The problem here is a mixed surface. Part of the site is greasy and wants to be buried away from water, while charged groups stand close by and must not be buried without a partner. A small helical binder has to satisfy both demands with very few residues.

The target is an NYN domain-containing protein, and its sequence is: MDIKNQKIALLVDGDNAQAKLIDLILEEASKYGKVTIRRVYGDWTTQHMNHWKSLLNEMAFNPIQKFSYTTGKNSTDSALIIDAMDILHDNLVDGFCIVSSDSDYTGLAKRIREDGIFVMGIGEQKTPNAFVKSCEIFTYVENLEPKAEMPAKKEAEKKQVEKAPINIKLINKAYDMSINESNEAYISTLGINLRKLDPSFDVRTYGCKTLTQFFSKLRNFVVVDNVVNGLNNPLVKKK

The binder is a 68-residue minibinder, and the first parent reads: MSEEERIRAEIRRLVPRLREALERGDDEAFMEVYLEIVLLSFEVPGAEPSAEVRELAARGRAQRRARQ

Predicted starting complex, target first:
Amino acid sequence: MDIKNQKIALLVDGDNAQAKLIDLILEEASKYGKVTIRRVYGDWTTQHMNHWKSLLNEMAFNPIQKFSYTTGKNSTDSALIIDAMDILHDNLVDGFCIVSSDSDYTGLAKRIREDGIFVMGIGEQKTPNAFVKSCEIFTYVENLEPKAEMPAKKEAEKKQVEKAPINIKLINKAYDMSINESNEAYISTLGINLRKLDPSFDVRTYGCKTLTQFFSKLRNFVVVDNVVNGLNNPLVKKK
Amino acid sequence: MSEEERIRAEIRRLVPRLREALERGDDEAFMEVYLEIVLLSFEVPGAEPSAEVRELAARGRAQRRARQ
Repeated sequence: MDIKNQKIALLVDGDNAQAKLIDLILEEASKYGKVTIRRVYGDWTTQHMNHWKSLLNEMAFNPIQKFSYTTGKNSTDSALIIDAMDILHDNLVDGFCIVSSDSDYTGLAKRIREDGIFVMGIGEQKTPNAFVKSCEIFTYVENLEPKAEMPAKKEAEKKQVEKAPINIKLINKAYDMSINESNEAYISTLGINLRKLDPSFDVRTYGCKTLTQFFSKLRNFVVVDNVVNGLNNPLVKKK
Repeated sequence: MSEEERIRAEIRRLVPRLREALERGDDEAFMEVYLEIVLLSFEVPGAEPSAEVRELAARGRAQRRARQ
């Protein structure tokens, strides 16, 4: 089944997500299917959740109250986990997008994948690797924020992150997995294999919009146009 | 006994508690036991809750929705 025809449950941990980003988060999840379930979990009796309420109504998100009676447990993640398992067992969706920057959802993500169901995550770069690696795709919120809205100091720090060292071992491994009989690799195949090796791989980290643009900047690779009937399916080869 | 066998045994011991909480309409106890079963199942690769647990969960959801 085509992933674009997939129904997605978007489950947001309201304690660990930024309300101001909710529209960008919904837009990102929508790349992978129709977001039919939209829920934010938290303690809606507190004042700090009030800024969420107008945004949620406007965007048709459903506020879900966390468990108030579980002592010594993280009640927000407990409510999200139970709801996700209910959604999974009732076969309501074809995939999940879990929005959190902490590792409490690692077990949930692994379980969804074990059932053969698509699972992605959205969170901050500080998200522990255990959760990132448990997802099929992981998007850092830092790659969603418009750069023009950042203060100059934060913009400089983001630029240094965007120039973070390229993991050439990862790139070479994905290339080796992707080459055909002519020792060339389609950009599309490279994208698939990069995500298999690293769910958080994202060309936006490097200031690029496309994988073609990304590979064009690498000294050890050449992007070769492959135009057939007006459709370009670029190839990559090592120099 | 393997850790997987121990976990499966613990899940089986919890199912009567889940059923009893559902039958008496105790949503809090039900959710606590159900959460414990779910979290234990995460420790065993490929372990899904049994058909009985899934049916009890569906009945519990219906009861909670009726009370809201």

Every structure and every outcome below summarizes how a structure prediction model sees the interface; none is a lab result.

On the target, helices present Ile81, Ile82, Met85, Leu88 and Leu108 as the greasy part. Around them sit the acids Asp86, Asp90, Glu114 and Asp115, the base Arg111, and His89. A nearby loop adds Phe67 and Tyr69.

The binder answers mainly with its second helix. Its Met31, Tyr34, Leu35, Val38 and Phe42 lie against the greasy patch. A loop follows, running through Pro45, Glu48 and Pro49, and then a third helix, where Arg61 forms a salt bridge with the target's Asp86 and Asp90. One detail looks awkward: the binder's Glu48 sits close to the target's Asp115, negative beside negative.

Each mutant below is a single swap made on the parent, meaning the best design so far. Try to guess each outcome before reading on.

## Mutant 1: Pro45Met

Pro45Met may render the binder much less potent at binding the target than the parent, by prediction. The parent stays as it is.

Pro45 sits in the loop after helix 2 and only grazes the target's Glu114. With methionine there, the model no longer places the residue with any confidence. So little contact is at stake that the contacts don't explain a loss this large.

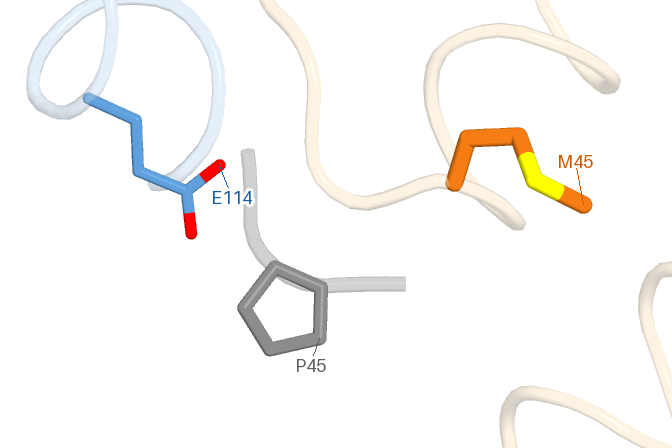
Close-up of Pro45Met laid onto the parent's pose, with the old side chain in gray, the new one in orange and the target's Glu114 in blue. Only one of the repeated predictions is pictured each time, with dashes for its possible hydrogen bonds; the text follows the consensus of the predictions, so the two can differ.

## Mutant 2: Glu48His

With Glu48His, this binder is predicted to grip the target better. The swap is kept, and this mutant becomes the new parent.

Residue 48 is in the same loop. As glutamate, it put a negative charge near the target's Asp115. As histidine, it hydrogen-bonds to both His89 and Asp115 and lies against Arg111. The likely reason is that a repulsion gives way to polar contacts. There are small changes elsewhere too: the binder's Val44 gains a backbone hydrogen bond to Arg111, while Glu32 loses its contact with Tyr69 and Val38 its contact with Met85.

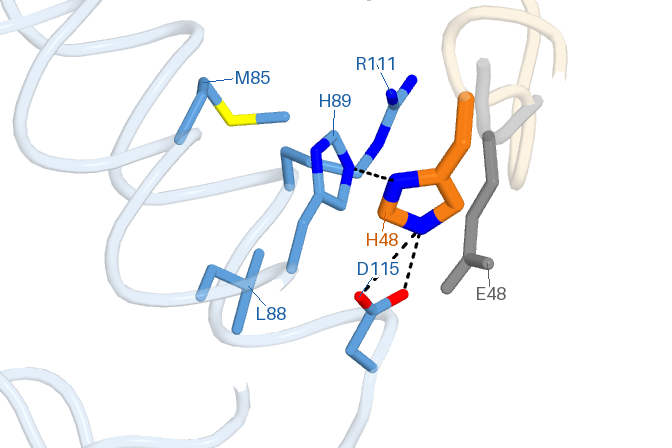
Close-up of Glu48His with the target's Met85, Leu88, His89, Arg111 and Asp115.

## Mutant 3: His48Lys

In the His48Lys variant, the modelled interaction with the target is weakened. The parent keeps its histidine.

On charge alone, lysine looks sensible beside an acid, and it does form a salt bridge with the target's Asp115. But the hydrogen bond to His89 and the contact with Arg111 both disappear. One good charge pair probably doesn't replace the several contacts histidine makes at once.

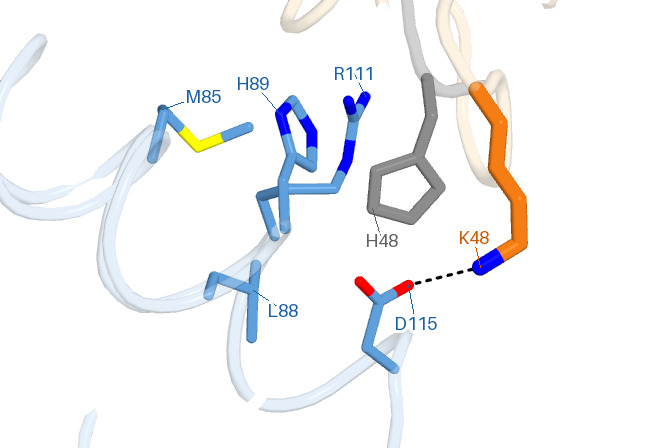
Close-up of His48Lys with the target's Met85, Leu88, His89, Arg111 and Asp115.

## Mutant 4: Val38Ile

Let's talk about Val38Ile. It is predicted to help binding to the target, and it is carried forward into a new parent that has both Ile38 and His48.

Residue 38 faces the greasy patch from helix 2. Valine touches the target's Ile82 only; isoleucine touches Ile82 and Met85. Isoleucine is one carbon larger and just as nonpolar, so the gain plausibly comes from covering a little more of the greasy surface.

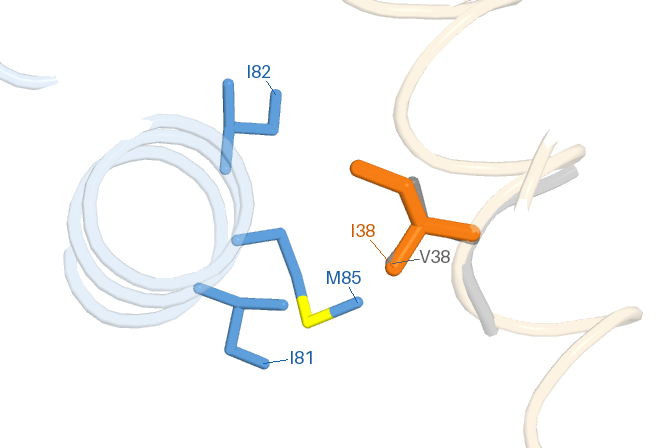
Close-up of Val38Ile with the target's Ile81, Ile82 and Met85.

## Mutant 5: Ser41Asp

Ser41Asp may render the binder less potent at binding the target than the parent, according to the prediction. Serine stays.

Ser41 is near the end of helix 2, where its backbone hydrogen-bonds to the target's Arg111. The aspartate mutant keeps that bond, and the binder's Glu32 even regains contact with Tyr69. An acid near an arginine might be expected to help, yet no new contact between the two side chains appears. The contacts don't account for the loss.

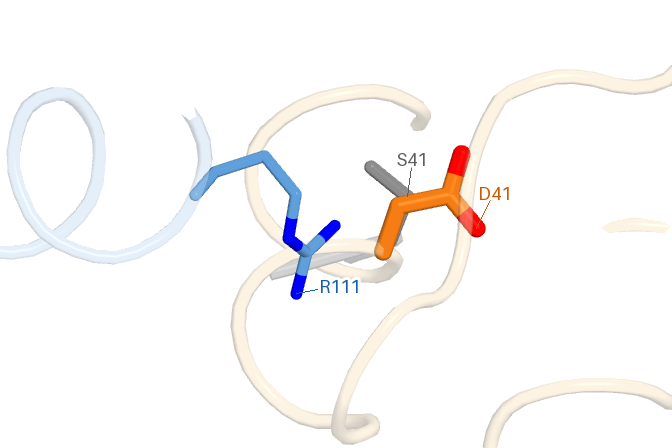
Close-up of Ser41Asp with the target's Arg111.

## Mutant 6: Ile38Phe

With Ile38Phe, this binder is predicted to grip the target much worse. The parent keeps Ile38.

Phenylalanine still covers Ile82 and Met85 and reaches His89 as well, so its own contact list actually grows. Meanwhile Phe42 loses its backbone hydrogen bond to Arg111, and His48 its hydrogen bond to His89. A reasonable inference is that the ring is too bulky for this spot and disturbs its neighbors. More contact at one residue is not always a better interface.

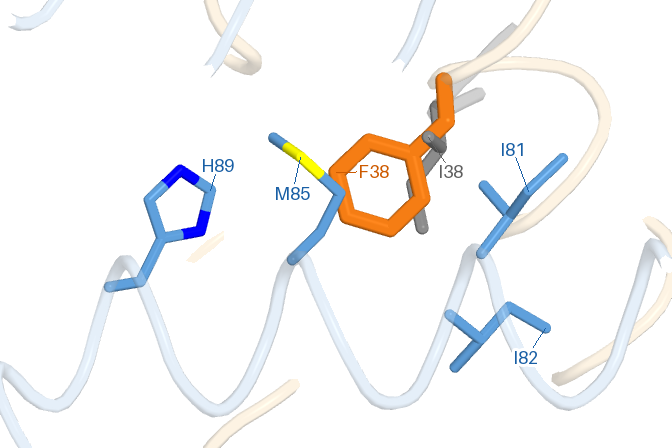
Close-up of Ile38Phe with the target's Ile81, Ile82, Met85 and His89.

## Mutant 7: Tyr34Asn

In the Tyr34Asn variant, the interaction with the target is strongly weakened in the model. Tyrosine remains in the parent.

Tyr34, on helix 2, does two jobs: its ring lies on the target's Ile82, and it hydrogen-bonds to Asp86. Asparagine is polar but much smaller. It merely grazes Ile82 and makes no hydrogen bond to Asp86. Losing both jobs probably accounts for much of the damage, though Phe42's backbone hydrogen bond to Arg111 goes as well.

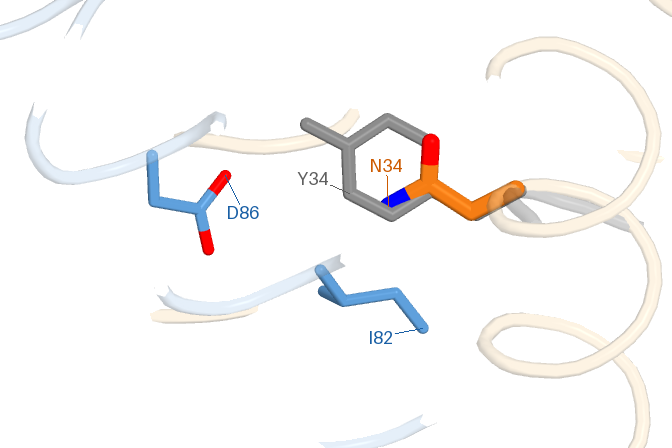
Close-up of Tyr34Asn with the target's Ile82 and Asp86.

## Mutant 8: Phe42Met

Let's talk about Phe42Met. It is predicted to hurt binding to the target badly, so the parent is unchanged.

Phe42, near the end of helix 2, has the widest reach of any binder residue here. It touches Ile81, Met85, Gly107, Leu108 and Arg111, and its backbone hydrogen-bonds to Arg111. Methionine keeps Met85, Gly107 and Leu108 but loses the rest, including the backbone bond. Being nonpolar is apparently not enough; the broad, flat ring seems to matter.

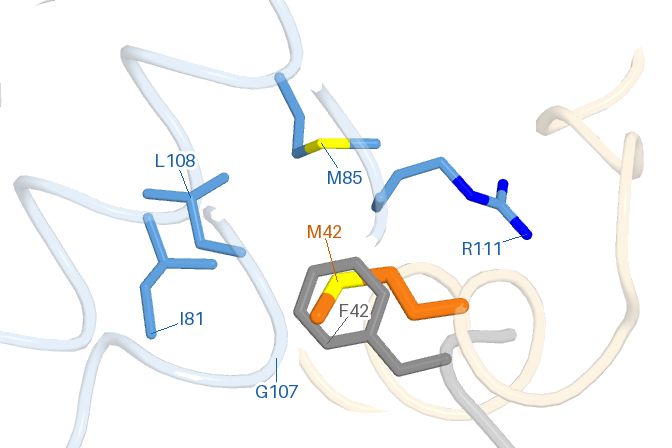
Close-up of Phe42Met with the target's Ile81, Met85, Gly107, Leu108 and Arg111.

## Mutant 9: His48Lys, on the newer parent

His48Lys may render the binder much less potent at binding the target than the current parent, again by prediction. Histidine stays.

This is the earlier swap, now made alongside Ile38. This time lysine only grazes the target's Asp115, without even the salt bridge seen before. The contacts with His89 and Arg111 are gone, and so is Phe42's backbone hydrogen bond. The same inference holds in both settings: a positive charge alone doesn't do histidine's work here.

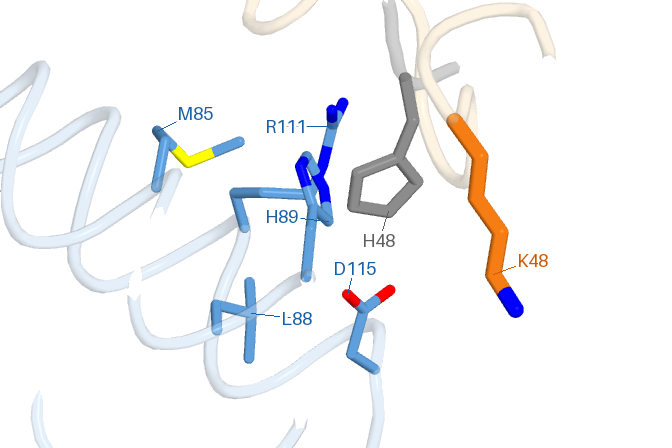
Close-up of His48Lys on the newer parent, with the target's Met85, Leu88, His89, Arg111 and Asp115.

## Mutant 10: Glu32Ser

With Glu32Ser, this binder is predicted to grip the target about the same. The parent is not replaced.

Glu32 is on helix 2, at the edge of the interface near the target's loop, where it brushes Thr71. Serine, small and uncharged, brushes Tyr69 and Thr71. With so little contact before or after, there is not much to gain or lose.

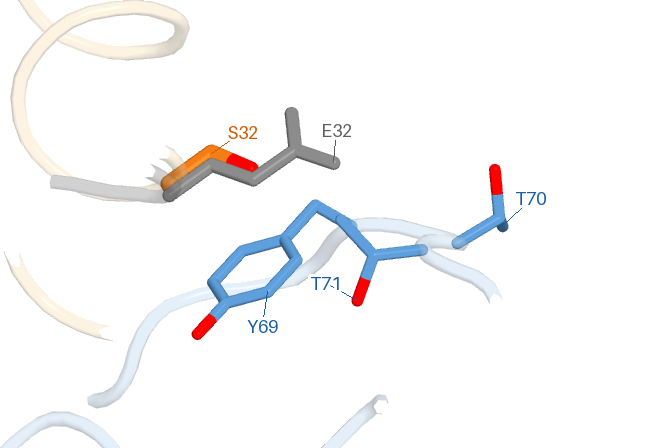
Close-up of Glu32Ser with the target's Tyr69, Thr70 and Thr71.

## Mutant 11: Phe42Gly

In the Phe42Gly variant, the predicted interaction with the target is greatly weakened. Phe42 stays in the parent.

Glycine has no side chain, so nothing is left to cover Ile81, Met85 and Leu108. The model no longer places this residue confidently against the target. The simplest reading is that the greasy patch loses its main cover.

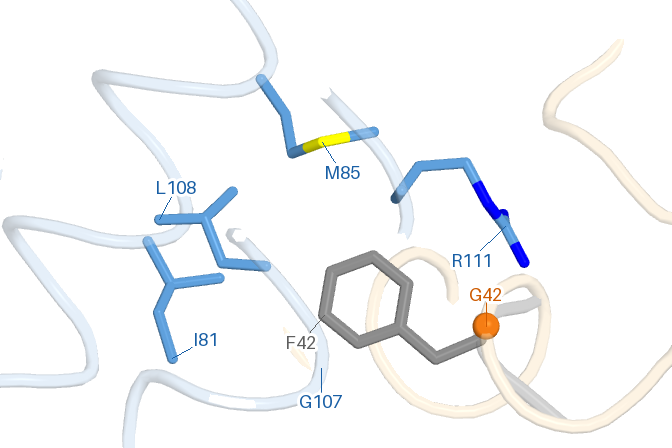
Close-up of Phe42Gly laid onto the parent's pose, with the target's Ile81, Met85, Gly107, Leu108 and Arg111.

## Mutant 12: Phe42Tyr

Let's talk about Phe42Tyr. It is expected to hurt binding to the target severely, and the parent stands.

This is the gentlest change at position 42, since tyrosine is phenylalanine plus a hydroxyl group. The ring still touches Gly107, Leu108 and Arg111, but it loses Ile81 and Met85, and the backbone hydrogen bond to Arg111 goes too. The added polar group probably sits poorly in such nonpolar surroundings.

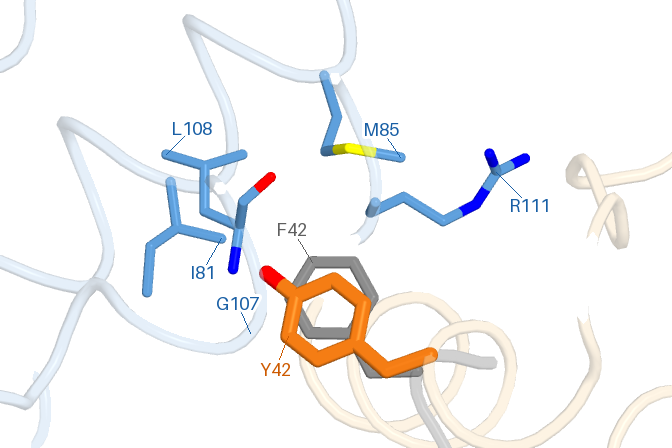
Close-up of Phe42Tyr with the target's Ile81, Met85, Gly107, Leu108 and Arg111.

## Mutant 13: Tyr34Trp

Tyr34Trp may render the binder less potent at binding the target than the parent, by prediction. Tyrosine is retained.

Tryptophan keeps the contact with Ile82 and adds one with His89, but the hydrogen bond to Asp86 is lost. Set this beside Tyr34Asn, which loses the hydrogen bond and most of the ring's contact and fares worse still against the same parent. It seems that both the aromatic surface and the polar link count.

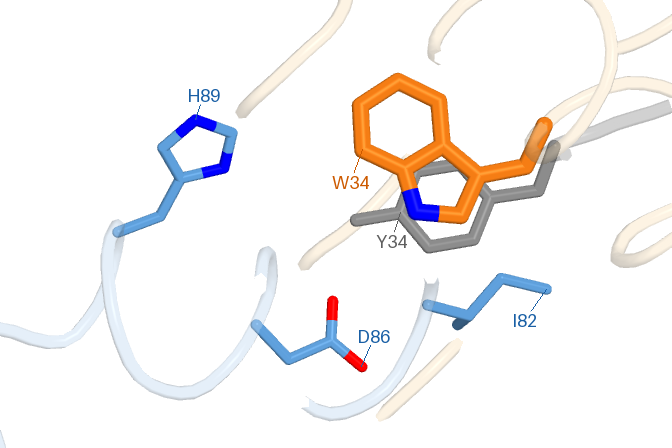
Close-up of Tyr34Trp with the target's Ile82, Asp86 and His89.

## Mutant 14: Phe42Arg

With Phe42Arg, this binder is predicted to grip the target far worse. The parent carries on with phenylalanine.

The swap puts a long, positively charged side chain where a nonpolar ring was, near the target's own Arg111. The model finds no placement it trusts for this residue. A charge facing greasy surface, with a like charge nearby, is a plausible cause.

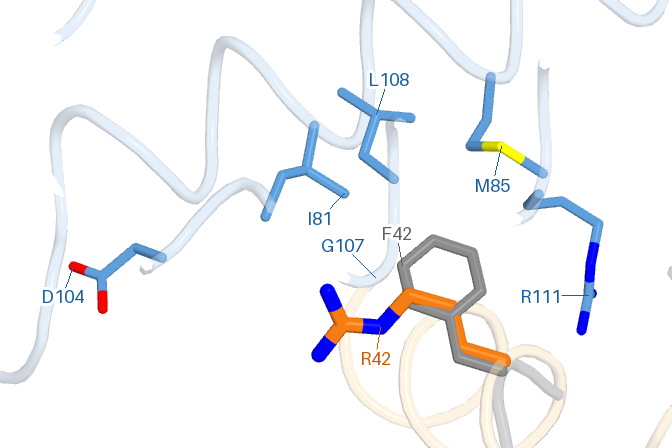
Close-up of Phe42Arg laid onto the parent's pose, with the target's Ile81, Met85, Asp104, Gly107, Leu108 and Arg111.

## Mutant 15: Pro49Leu

In the Pro49Leu variant, the interaction with the target is preserved, as far as the model can tell. The parent is kept.

Pro49, in the loop, rests on the target's His89. Leucine, also nonpolar, covers His89 and adds Met85. In exchange, Phe42's backbone hydrogen bond to Arg111 and His48's bond to His89 are lost. Gains and losses may roughly cancel. Ile38Phe lost those same two bonds and fared far worse, so their absence alone cannot explain that result.

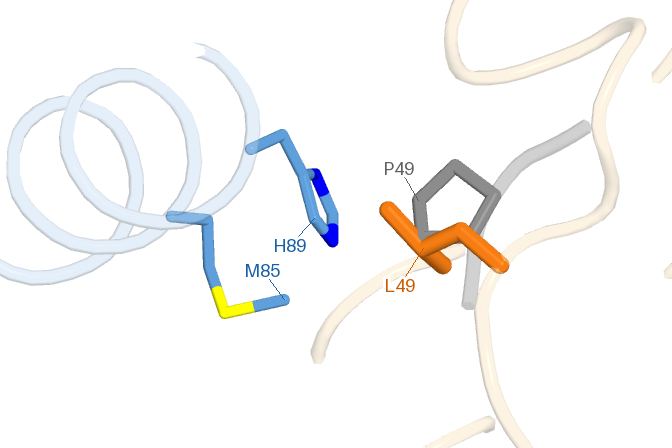
Close-up of Pro49Leu with the target's Met85 and His89.

## Mutant 16: Met31Glu

Let's talk about Met31Glu. It isn't predicted to change binding to the target noticeably, and the parent stays.

Met31, early in helix 2, touches the target's Phe67 and Ile82. Glutamate keeps Ile82 and gives up Phe67. Trading a greasy side chain for a charged one could be costly, but here it appears to be tolerated, perhaps because the remaining contact is enough.

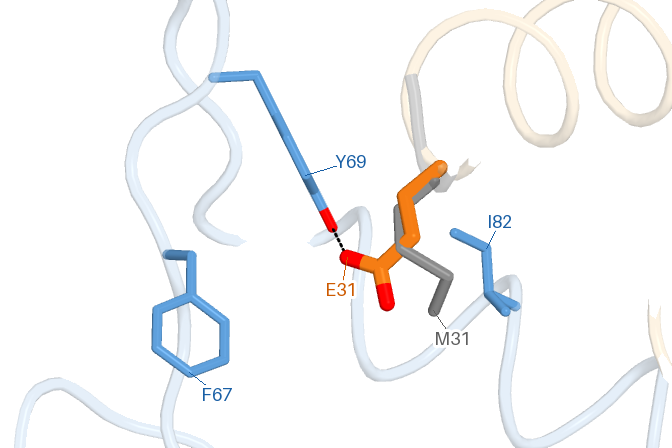
Close-up of Met31Glu with the target's Phe67, Tyr69 and Ile82.

## Mutant 17: Glu28Asp

Glu28Asp may render the binder equally potent at binding the target, relative to the parent, in the model's view. The parent is again unchanged.

Glu28, at the start of helix 2, rests on the target's Tyr69. Aspartate has the same charge but is one carbon shorter, and it makes no steady contact. Losing that touch seems to cost little, so Tyr69 looks like a minor anchor for this binder.

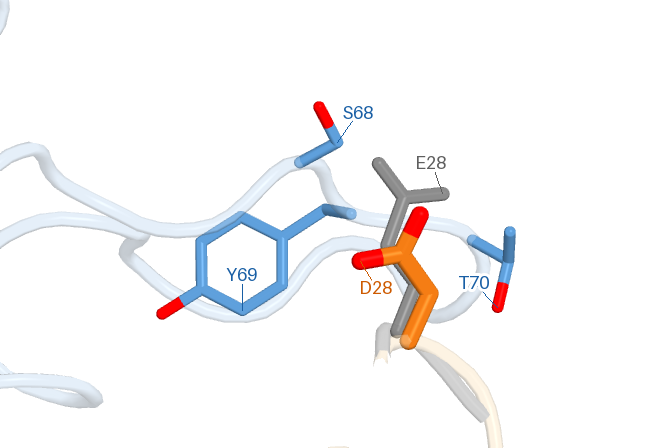
Close-up of Glu28Asp with the target's Ser68, Tyr69 and Thr70.

## The best design

The best design carries two swaps, Glu48His and Val38Ile, and is predicted to bind far better than the starting one: MSEEERIRAEIRRLVPRLREALERGDDEAFMEVYLEIILLSFEVPGAHPSAEVRELAARGRAQRRARQ

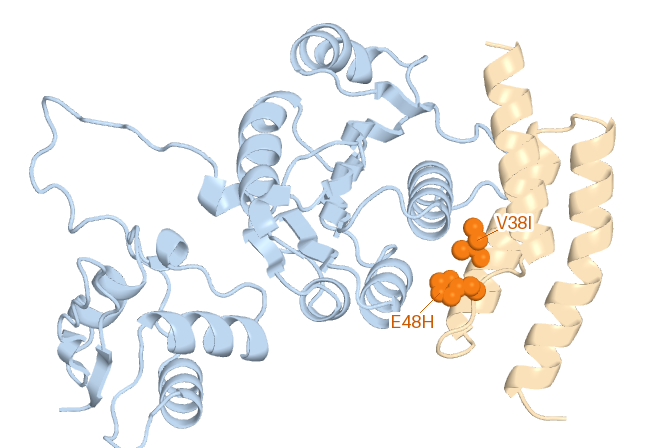
The whole complex, with the target in pale blue, the binder in pale orange, and the side chains that differ from the start as orange spheres.

## What this target wants from a binder

The predictions favor a binder whose second helix covers the greasy patch closely. Position 42 is the most demanding: it wants phenylalanine, over Ile81, Met85 and Leu108. Methionine, glycine, tyrosine and arginine all fare far worse there, so avoid shrinking it, charging it or adding even a hydroxyl.

Position 38 wants a medium-sized, branched, nonpolar side chain. Isoleucine is favored over valine, and phenylalanine appears to be too much. Position 34 wants tyrosine, which pairs an aromatic face for Ile82 with a hydrogen bond to Asp86; asparagine and tryptophan each give up at least the second.

In the loop, position 48 favors histidine, which can serve His89, Arg111 and Asp115 together. Avoid an acid facing Asp115, and don't expect lysine's charge to be enough. Keep Pro45 and Ser41 as well, though the contacts don't show why their swaps hurt, and only one replacement was tried at each.

Positions 28, 31, 32 and 49 look more forgiving, at least for the single swap tried at each. Leu35, Arg54 and Arg61 also touch the target, but they were never varied, so their importance remains an open question.

The broader lesson is to judge a swap by what the whole interface keeps. A new contact or a matched charge helps only if the neighboring contacts survive it.